Recognition of a Prauserella PadR Regulator by a Nanobody

The starting design is a 114-residue nanobody that lies across strands, loops and nearby helical residues of its target, a PadR family transcriptional regulator from Prauserella. All structures and binding effects described here are computed predictions, plausible but unmeasured.

Target sequence: MEISQLLKGVLDLAVLAVLSEEDGYGYDVLRRLRQAGLDEVGDASVYGTLRRLYKAGLLASYVVASEEGPHRKYYSVNEQGRARLAESAKTWQTFATTMNSLLGDAR

Starting binder sequence: DVQLQESGGGLVQAGGSLRLSCAASGSTLSSLPVGWWRQAPGKEREFVARIYDRGTTKLADSVKGRFTISIDSAENTLALQMNRLKPEDTAVYYCFAVKNEAYWGQGTQVTVSS

In silico complex, binder last:
Amino acid sequence: MEISQLLKGVLDLAVLAVLSEEDGYGYDVLRRLRQAGLDEVGDASVYGTLRRLYKAGLLASYVVASEEGPHRKYYSVNEQGRARLAESAKTWQTFATTMNSLLGDAR
Amino acid sequence: DVQLQESGGGLVQAGGSLRLSCAASGSTLSSLPVGWWRQAPGKEREFVARIYDRGTTKLADSVKGRFTISIDSAENTLALQMNRLKPEDTAVYYCFAVKNEAYWGQGTQVTVSS
């Protein structure tokens, strides 16, 4: 199983987690996911996830103009998105503990 | 829905300090990502500092080590402590918060003379 297949199930959660630490625009989110060790995540997947989360009412957005470059659309996890992240993080913790136990990877 | 009002701006000499305050109504600031942006004359608005509901802070590189962001939960206010001010810090400073959407204050002027 490639890491990209695992990511398909959890990319929404990963993007929410990254943005909950700090607002960001699309490329910034991609960079932070890769820095966290998700090196195989692609541009289109991140941008599609941002669009999906925004349409679901889990993100706010705002535009920042730059004198020296293009305007950037920043995303921030809104109140509903923070609630979703909190619930999903609990579910993930239980799942990860179970999988580690089944795989013999005690932590 | 969320209303934000900045205060504490003014004129200060380079090397001096100022403390900005942002009072909020319509929501509890400690439950929201909140922060500060600024806009200098003839320039675009730029990020200064942000504090998230779990306490993580982010500061722009240009202000790291000089500015501190905090929330007074009892007063429901966001503060920006600005130390070792430089003429480059001259700008209108805007408070913002994210609830369902982003909300902005009207701004407070900070002027740093050399």
């Amino acid at each position: 199983m490639e890491i990209s297949q695992l990511l398909k199930g959890v990319l929404d959660l990963a993007v929410l987690a990254v943005l909950s630490e700090e607002d960001g625009y699309g490329y910034d989110v991609l960079r932070r996911l890769r820095q966290a060790g998700l090196d195989e995540v692609g541009d289109a997947s991140v941008y599609g996830t941002l669009r999906r989360l925004y349409k679901a009412g889990l993100l706010a957005s705002y535009v920042v103009a730059s004198e020296e470059g293009p305007h950037r659309k920043y995303y921030s996890v809104n109140e509903q998105g923070r609630a979703r992240l909190a619930e999903s993080a609990k579910t993930w913790q239980t799942f990860a503990t179970t999988m580690n136990s089944l795989l013999g990877d005690a932590r | 829905d969320v209303q934000l009002q900045e205060s504490g701006g003014g004129l200060v000499q380079a090397g001096g300090s100022l403390r900005l305050s942002c009072a909020a109504s319509g929501s509890t600031l400690s439950s929201l990502p909140v922060g500060w942006w600024r806009q200098a004359p003839g320039k675009e608005r730029e990020f200064v500092a942000r504090i998230y509901d779990r306490g993580t802070t982010k500061l722009a590189d240009s202000v790291k080590g000089r500015f501190t962001i905090s929330i007074d939960s009892a007063e429901n206010t966001l503060a920006l402590q600005m130390n070792r001010l430089k003429p480059e810090d001259t700008a209108v400073y805007y408070c913002f918060a994210v609830k369902n959407e982003a909300y902005w204050g009207q701004g407070t002027q900070v002027t740093v003379s050399s």

Residues are numbered sequentially along each chain, without an antibody numbering scheme. The binder's framework Trp37 and Trp104 join CDR3 residues Phe96 and Ala102 around target Tyr62. In CDR2, Arg50, Asp53, Arg54 and Lys58 form salt bridges with target Asp23, Arg82, Glu21 and Glu22, respectively. Each variant is made from the current lead, initially this design, and compared with it. All mutations are in the binder.

Variant 1. Threonine 56 to serine accompanies valine 98 to glutamine. Thr56 grazes target Glu21, and Val98 rests against target Ser76 and Asn78. The predicted grip loosens. No reliable pose emerges, so a cost from making position 98 polar is only a conjecture.

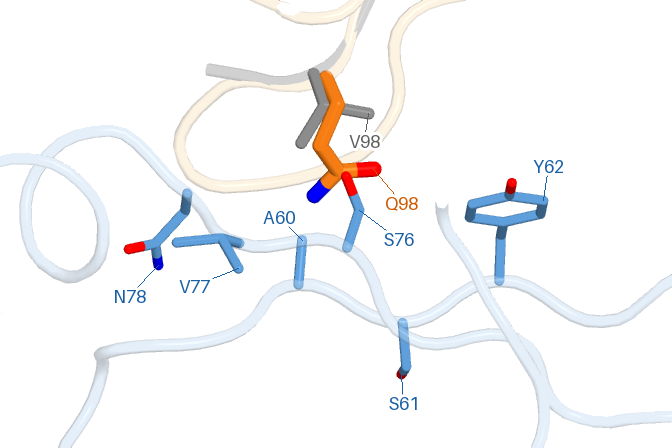
Valine 98 to glutamine near target Tyr62, Ser76 and Asn78, with the old side chain gray, the new orange and the target blue. Each close-up shows one of several predicted models, with close polar atoms joined by dashes; the text follows the consensus of the predictions, so the two can differ.

Variant 2. Threonine 56 to glycine and phenylalanine 96 to valine alter a light contact with target Glu21 and a ring lying against target Tyr62. The expected consequence is weakened binding. The pose is uncertain, but valine may be too short to replace the ring.

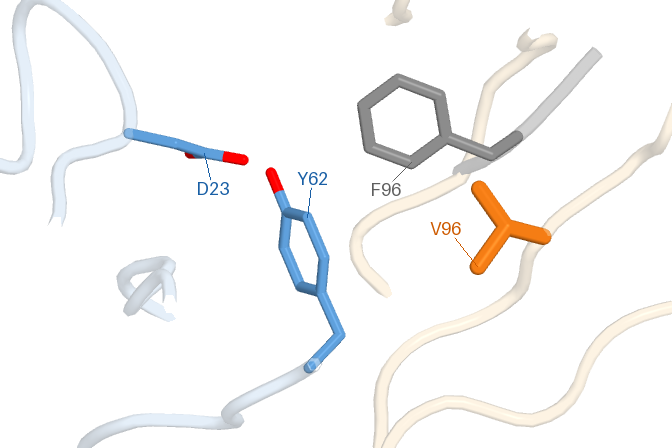
Phenylalanine 96 to valine, with target Asp23 and Tyr62.

Variant 3. Leucine 32 to valine joins arginine 50 to leucine. Leu32 brushes target Arg82, while Arg50 pairs with target Asp23 and hydrogen-bonds to Tyr62 and Ser76. Binding is predicted to weaken relative to the current lead. The binder finds no clear placement, perhaps because leucine offers neither charge nor side-chain hydrogen bonds.

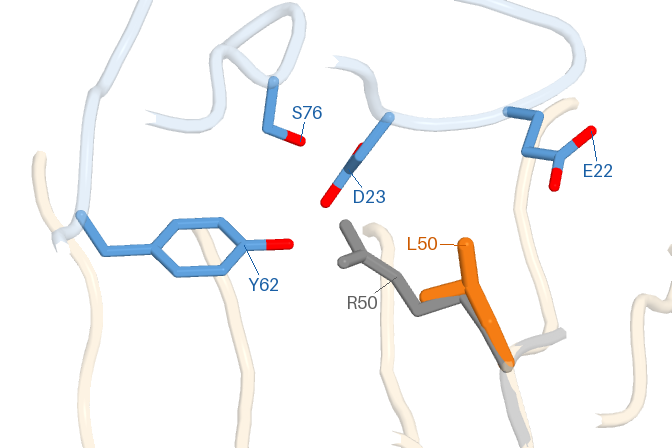
Arginine 50 to leucine, with target Asp23, Tyr62 and Ser76.

Variant 4. Threonine 56 to isoleucine and alanine 102 to isoleucine enlarge residues touching target Glu21 and Tyr62, respectively. The modelled grip loosens. No dependable structure shows why, although a branched residue at 102 could crowd the target strand.

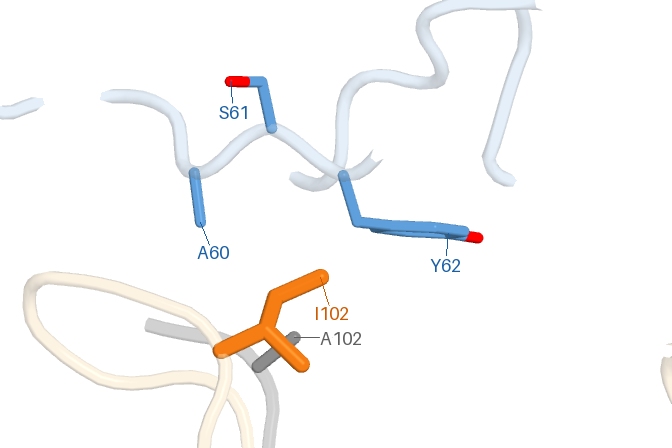
Alanine 102 to isoleucine, with target Ala60, Ser61 and Tyr62.

Variant 5. Tyrosine 52 to tryptophan comes with phenylalanine 96 to aspartate. Tyr52 covers target Glu21 through Asp23, hydrogen-bonding to the last, and Phe96 meets target Tyr62. The computed consequence is weaker binding, with an unsettled pose. Losing either the tyrosine hydroxyl or the phenyl ring could be responsible.

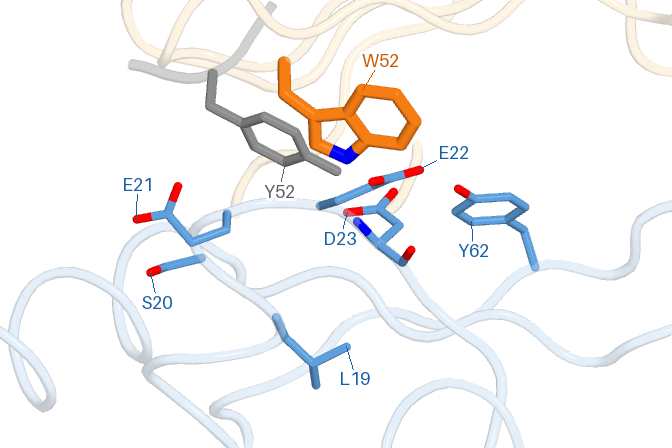
Tyrosine 52 to tryptophan, with target Glu21, Glu22 and Asp23.

Variant 6. CDR3 receives valine 98 to leucine, asparagine 100 to histidine and alanine 102 to glycine. Val98 contacts target Ser76 and Asn78, Asn100 skims target Ala60 and Asn78, and Ala102 meets target Tyr62. Predicted binding improves greatly, making this the current lead. The pose shifts: Leu98 settles against target Ala60 and Tyr62, and His100 hydrogen-bonds to target Tyr54. The backbones of His100 and Gly102 bond to that of target Ser61, and Trp104 bonds to the backbone of target Val63. Together, the mutations probably fit the loop more closely to the strand.

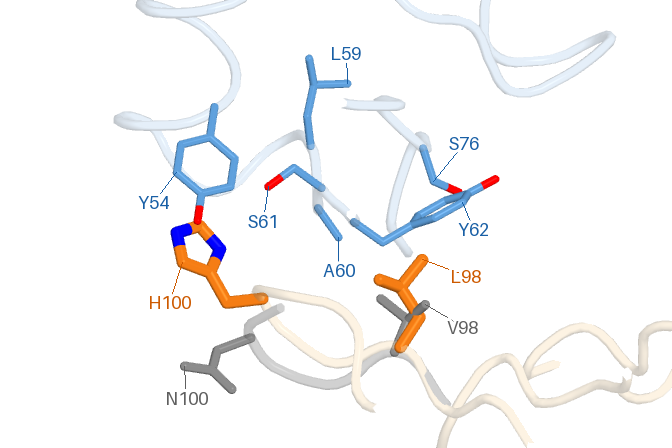
Valine 98 to leucine and asparagine 100 to histidine, with target Tyr54, Ala60, Ser61 and Tyr62.

Variant 7. The mutations are leucine 98 to isoleucine, lysine 99 to arginine and glycine 102 to arginine. Leu98 lies on target Ala60 and Tyr62, Lys99 grazes that alanine, and Gly102 bonds to target Ser61. The predicted grip loosens sharply, leaving no credible pose. Altered branching at 98 or bulk at 102 may spoil the close fit.

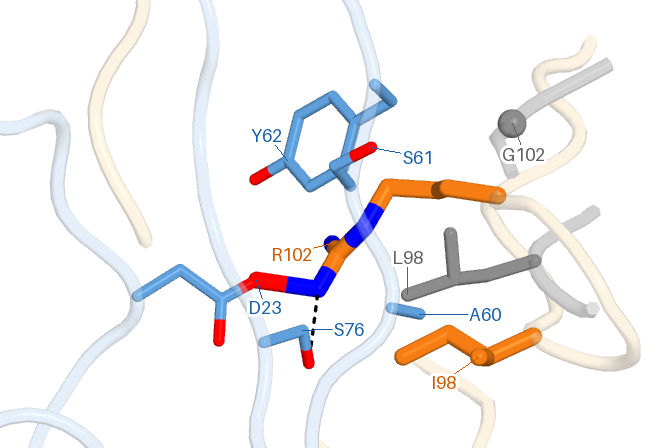
Leucine 98 to isoleucine and glycine 102 to arginine, with target Ala60, Ser61 and Tyr62.

Variant 8. Threonine 56 to arginine accompanies lysine 58 to asparagine. Thr56 now has no steady partner, and Lys58 only brushes target Glu22. The expected consequence is strengthened binding, and both mutations carry forward. Arg56 hydrogen-bonds to the backbone of target Ser20 and Glu21, while Asn58 makes only glancing contact. Binder Arg50 gains a salt bridge to target Glu22, and Trp37 reaches target Tyr74, although His100 leaves target Tyr54. Arginine's length and charge plausibly suit the carbonyls at this acidic helix end.

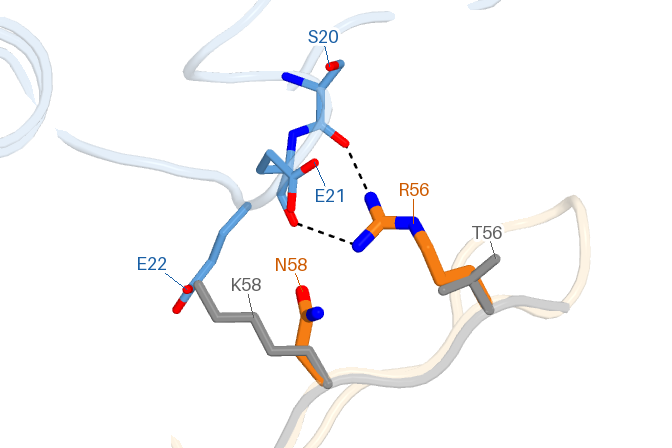
Threonine 56 to arginine and lysine 58 to asparagine, with target Ser20, Glu21 and Glu22.

Variant 9. Arginine 50 to histidine joins arginine 54 to glutamate. Arg50 pairs with target Glu22, whereas Arg54 sits near the like charge of target Arg82. The prediction is much weaker binding than the current lead's, without a trustworthy pose. Histidine, shorter and mostly neutral, probably cannot maintain the salt bridge.

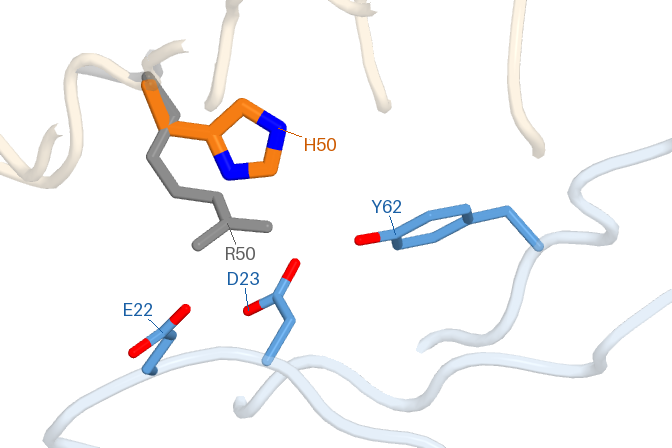
Arginine 50 to histidine, with target Glu22, Asp23 and Tyr62.

Variant 10. Arginine 54 to glutamine removes the charge near target Arg82, and arginine 56 to glutamate replaces the partner of target Ser20 and Glu21. The modelled grip loosens greatly. Gln54 scarcely reaches target Arg82, Glu56 has no stable contact, and Arg50 loses its salt bridge. Glutamate cannot donate hydrogen bonds to carbonyls and is likely repelled by the acidic patch.

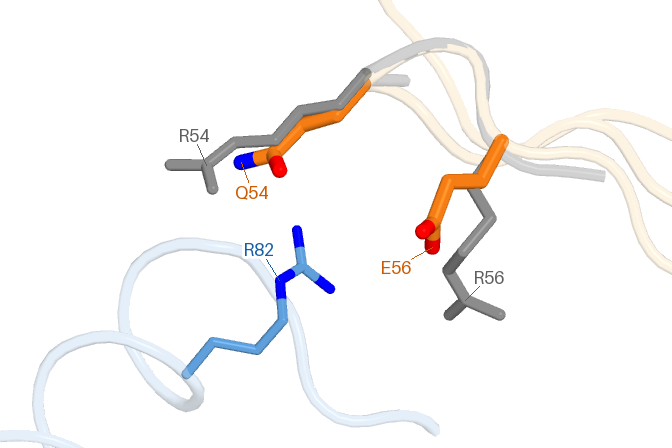
Arginine 56 to glutamate and arginine 54 to glutamine, with target Arg82.

Variant 11. Proline 33 to glutamine and threonine 57 to isoleucine change two residues with no steady target contact in the current lead. The computed consequence is stronger binding, and both are retained. Gln33 hydrogen-bonds to target Asp23 and Ser76, while Ile57 remains unengaged. This polar link between a target loop and strand is the likelier explanation, though neither mutation is tested alone.

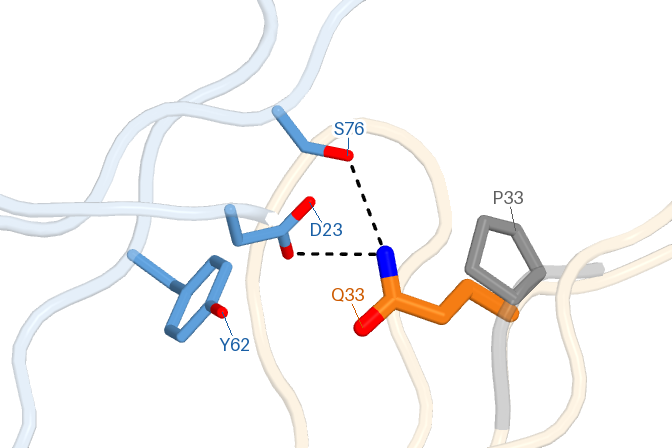
Proline 33 to glutamine, with target Asp23, Tyr62 and Ser76.

Variant 12. CDR2 receives tyrosine 52 to proline, arginine 56 to glutamate and asparagine 58 to glutamine. Tyr52 bonds to target Asp23, Arg56 holds target Ser20 and Glu21, and Asn58 skims target Glu21 and Glu22. Predicted binding falls below the current lead's. None of the replacements makes lasting contact, and Gln33 loses both hydrogen bonds, suggesting that these neighboring interactions support one another.

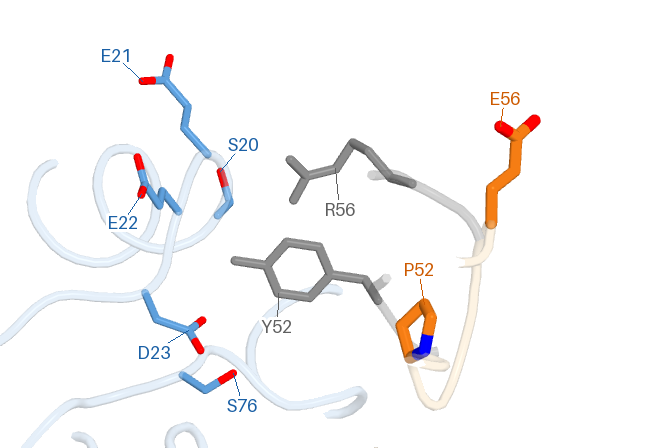
Tyrosine 52 to proline and arginine 56 to glutamate, with target Ser20 through Asp23.

Variant 13. Tyrosine 52 to arginine, arginine 54 to glycine and arginine 56 to threonine alter residues facing target Asp23, Arg82 and the Ser20–Glu21 backbone, respectively. The expected grip loosens. Arg52 forms a salt bridge with target Asp23 but approaches the target's positive Arg82. Gly54 makes little contact and Thr56 disengages. The new ion pair apparently cannot offset the repulsion and lost backbone bonds.

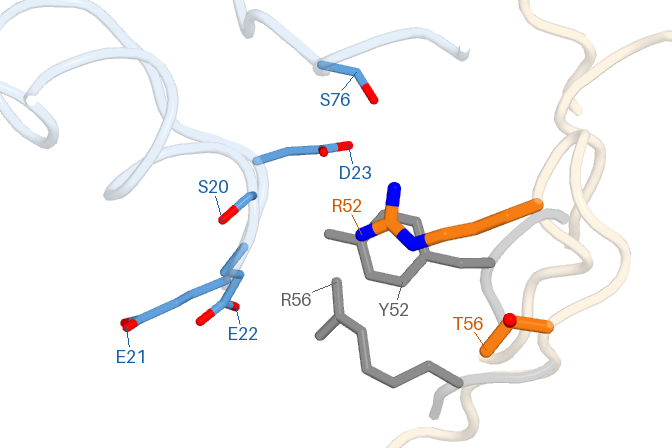
Tyrosine 52 to arginine and arginine 56 to threonine, with target Ser20 through Asp23.

Variant 14. Threonine 28 to serine accompanies phenylalanine 96 to tyrosine. Thr28 lacks a regular partner, and Phe96 leans on target Tyr62. The predicted consequence is roughly preserved binding, and the current lead stays. Ser28 remains free and Tyr96 only grazes target Tyr62, but binder Arg54 pairs with target Glu79 and His100 regains target Tyr54. These changes may balance out.

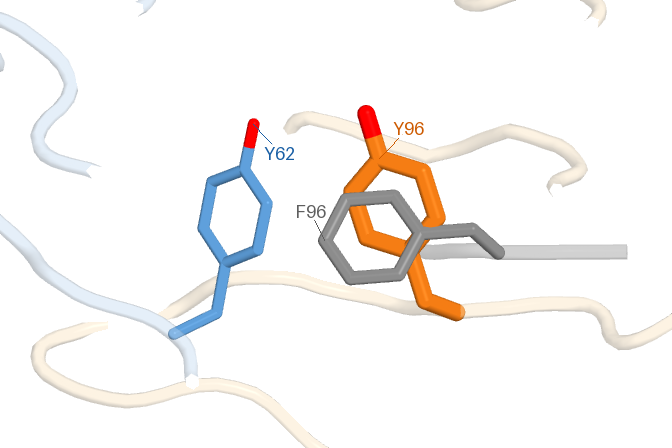
Phenylalanine 96 to tyrosine, with target Tyr62.

Variant 15. Arginine 56 to isoleucine and leucine 98 to glutamate replace the donor to target Ser20 and Glu21 and the nonpolar contact with target Ala60 and Tyr62. Computed binding is far weaker than the current lead's. Ile56 finds no steady partner. Glu98 keeps the packing and hydrogen-bonds to target Ser76, but lies near target Asp23. Charge repulsion probably compounds the loss of Arg56.

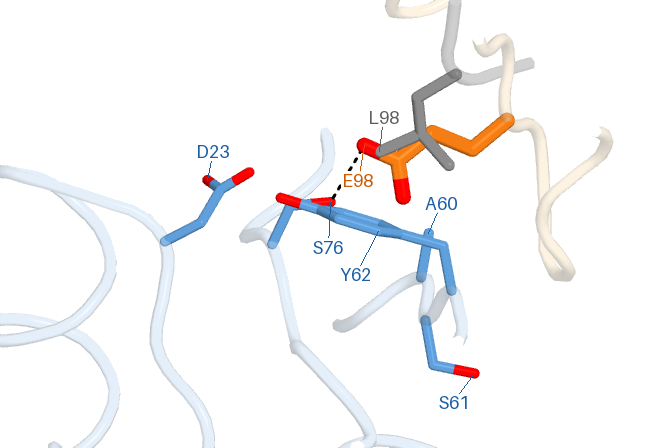
Leucine 98 to glutamate, with target Asp23, Ala60, Tyr62 and Ser76.

Variant 16. Arginine 54 to tryptophan, arginine 56 to glycine and phenylalanine 96 to asparagine change the neighbors of target Arg82, Ser20–Glu21 and Tyr62, respectively. The modelled grip loosens. In a shifted pose, Trp54 lies against target Glu79 and Arg82, but Gly56 is detached and Asn96 hardly meets target Tyr62. The added packing seems insufficient to replace what is lost.

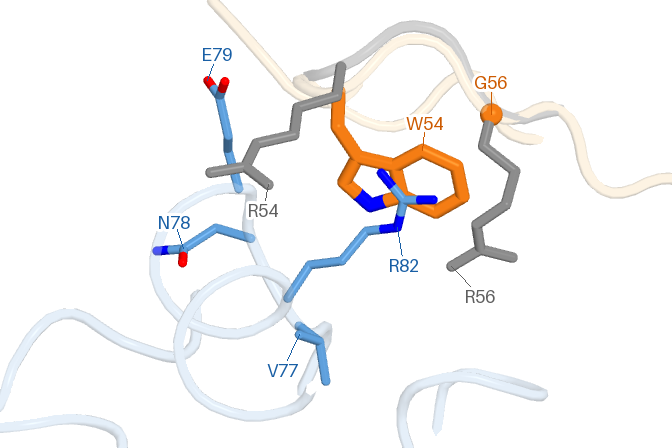
Arginine 54 to tryptophan and arginine 56 to glycine, with target Asn78, Glu79 and Arg82.

Variant 17. Leucine 98 to valine joins glycine 102 to arginine. Leu98 rests on target Ala60 and Tyr62, while Gly102 now lightly touches target Ser61 and Tyr62. The expected consequence is greatly weakened binding. With no reliable pose, shortened reach at 98 and crowding at 102 remain inferences.

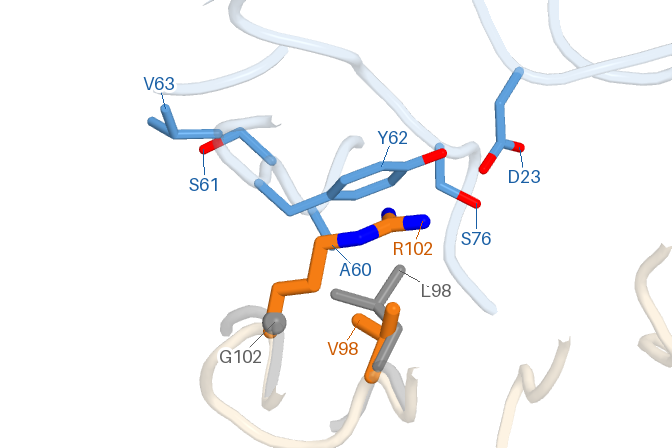
Leucine 98 to valine and glycine 102 to arginine, with target Ala60, Ser61 and Tyr62.

The best design is variant 11, which has a confidently modelled interface and is predicted to bind far better than the start. Its accumulated mutations give it Gln33, Arg56, Ile57, Asn58, Leu98, His100 and Gly102.

Final binder sequence: DVQLQESGGGLVQAGGSLRLSCAASGSTLSSLQVGWWRQAPGKEREFVARIYDRGRINLADSVKGRFTISIDSAENTLALQMNRLKPEDTAVYYCFALKHEGYWGQGTQVTVSS

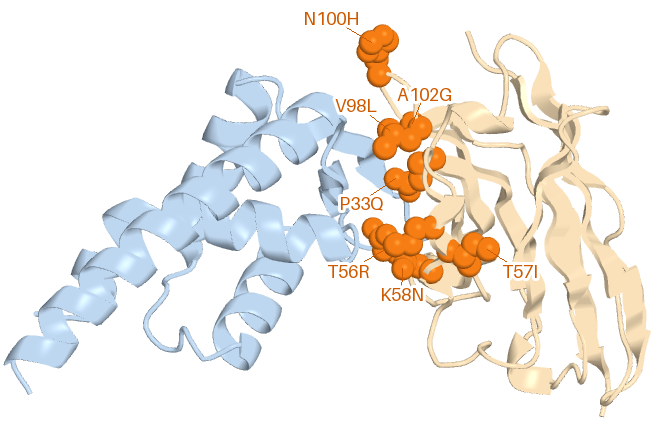
The final complex, with the target pale blue, the binder pale orange and side chains that differ from the start as orange spheres.

At the target's acidic Ser20–Asp23 stretch, the predictions favor positive charge and hydrogen-bond donors with long reach. Binder Arg56 meets the backbone, Arg50 pairs with target Glu22, and Tyr52 and Gln33 share target Asp23. Nearby, binder Asp53 complements target Arg82.

Along the target's Ala60–Val64 strand, they favor a close nonpolar fit: leucine at binder position 98, an aromatic ring at 96, glycine at 102, and framework Trp37 and Trp104. Framework Glu44 adds a salt bridge to target Arg72.

The predictions disfavor acidic residues at binder positions 56, 96 and 98, bulk at 102, and replacement of Arg50, Tyr52 or Arg56. Because every variant combines mutations, each of these preferences is an inference from their joint effects.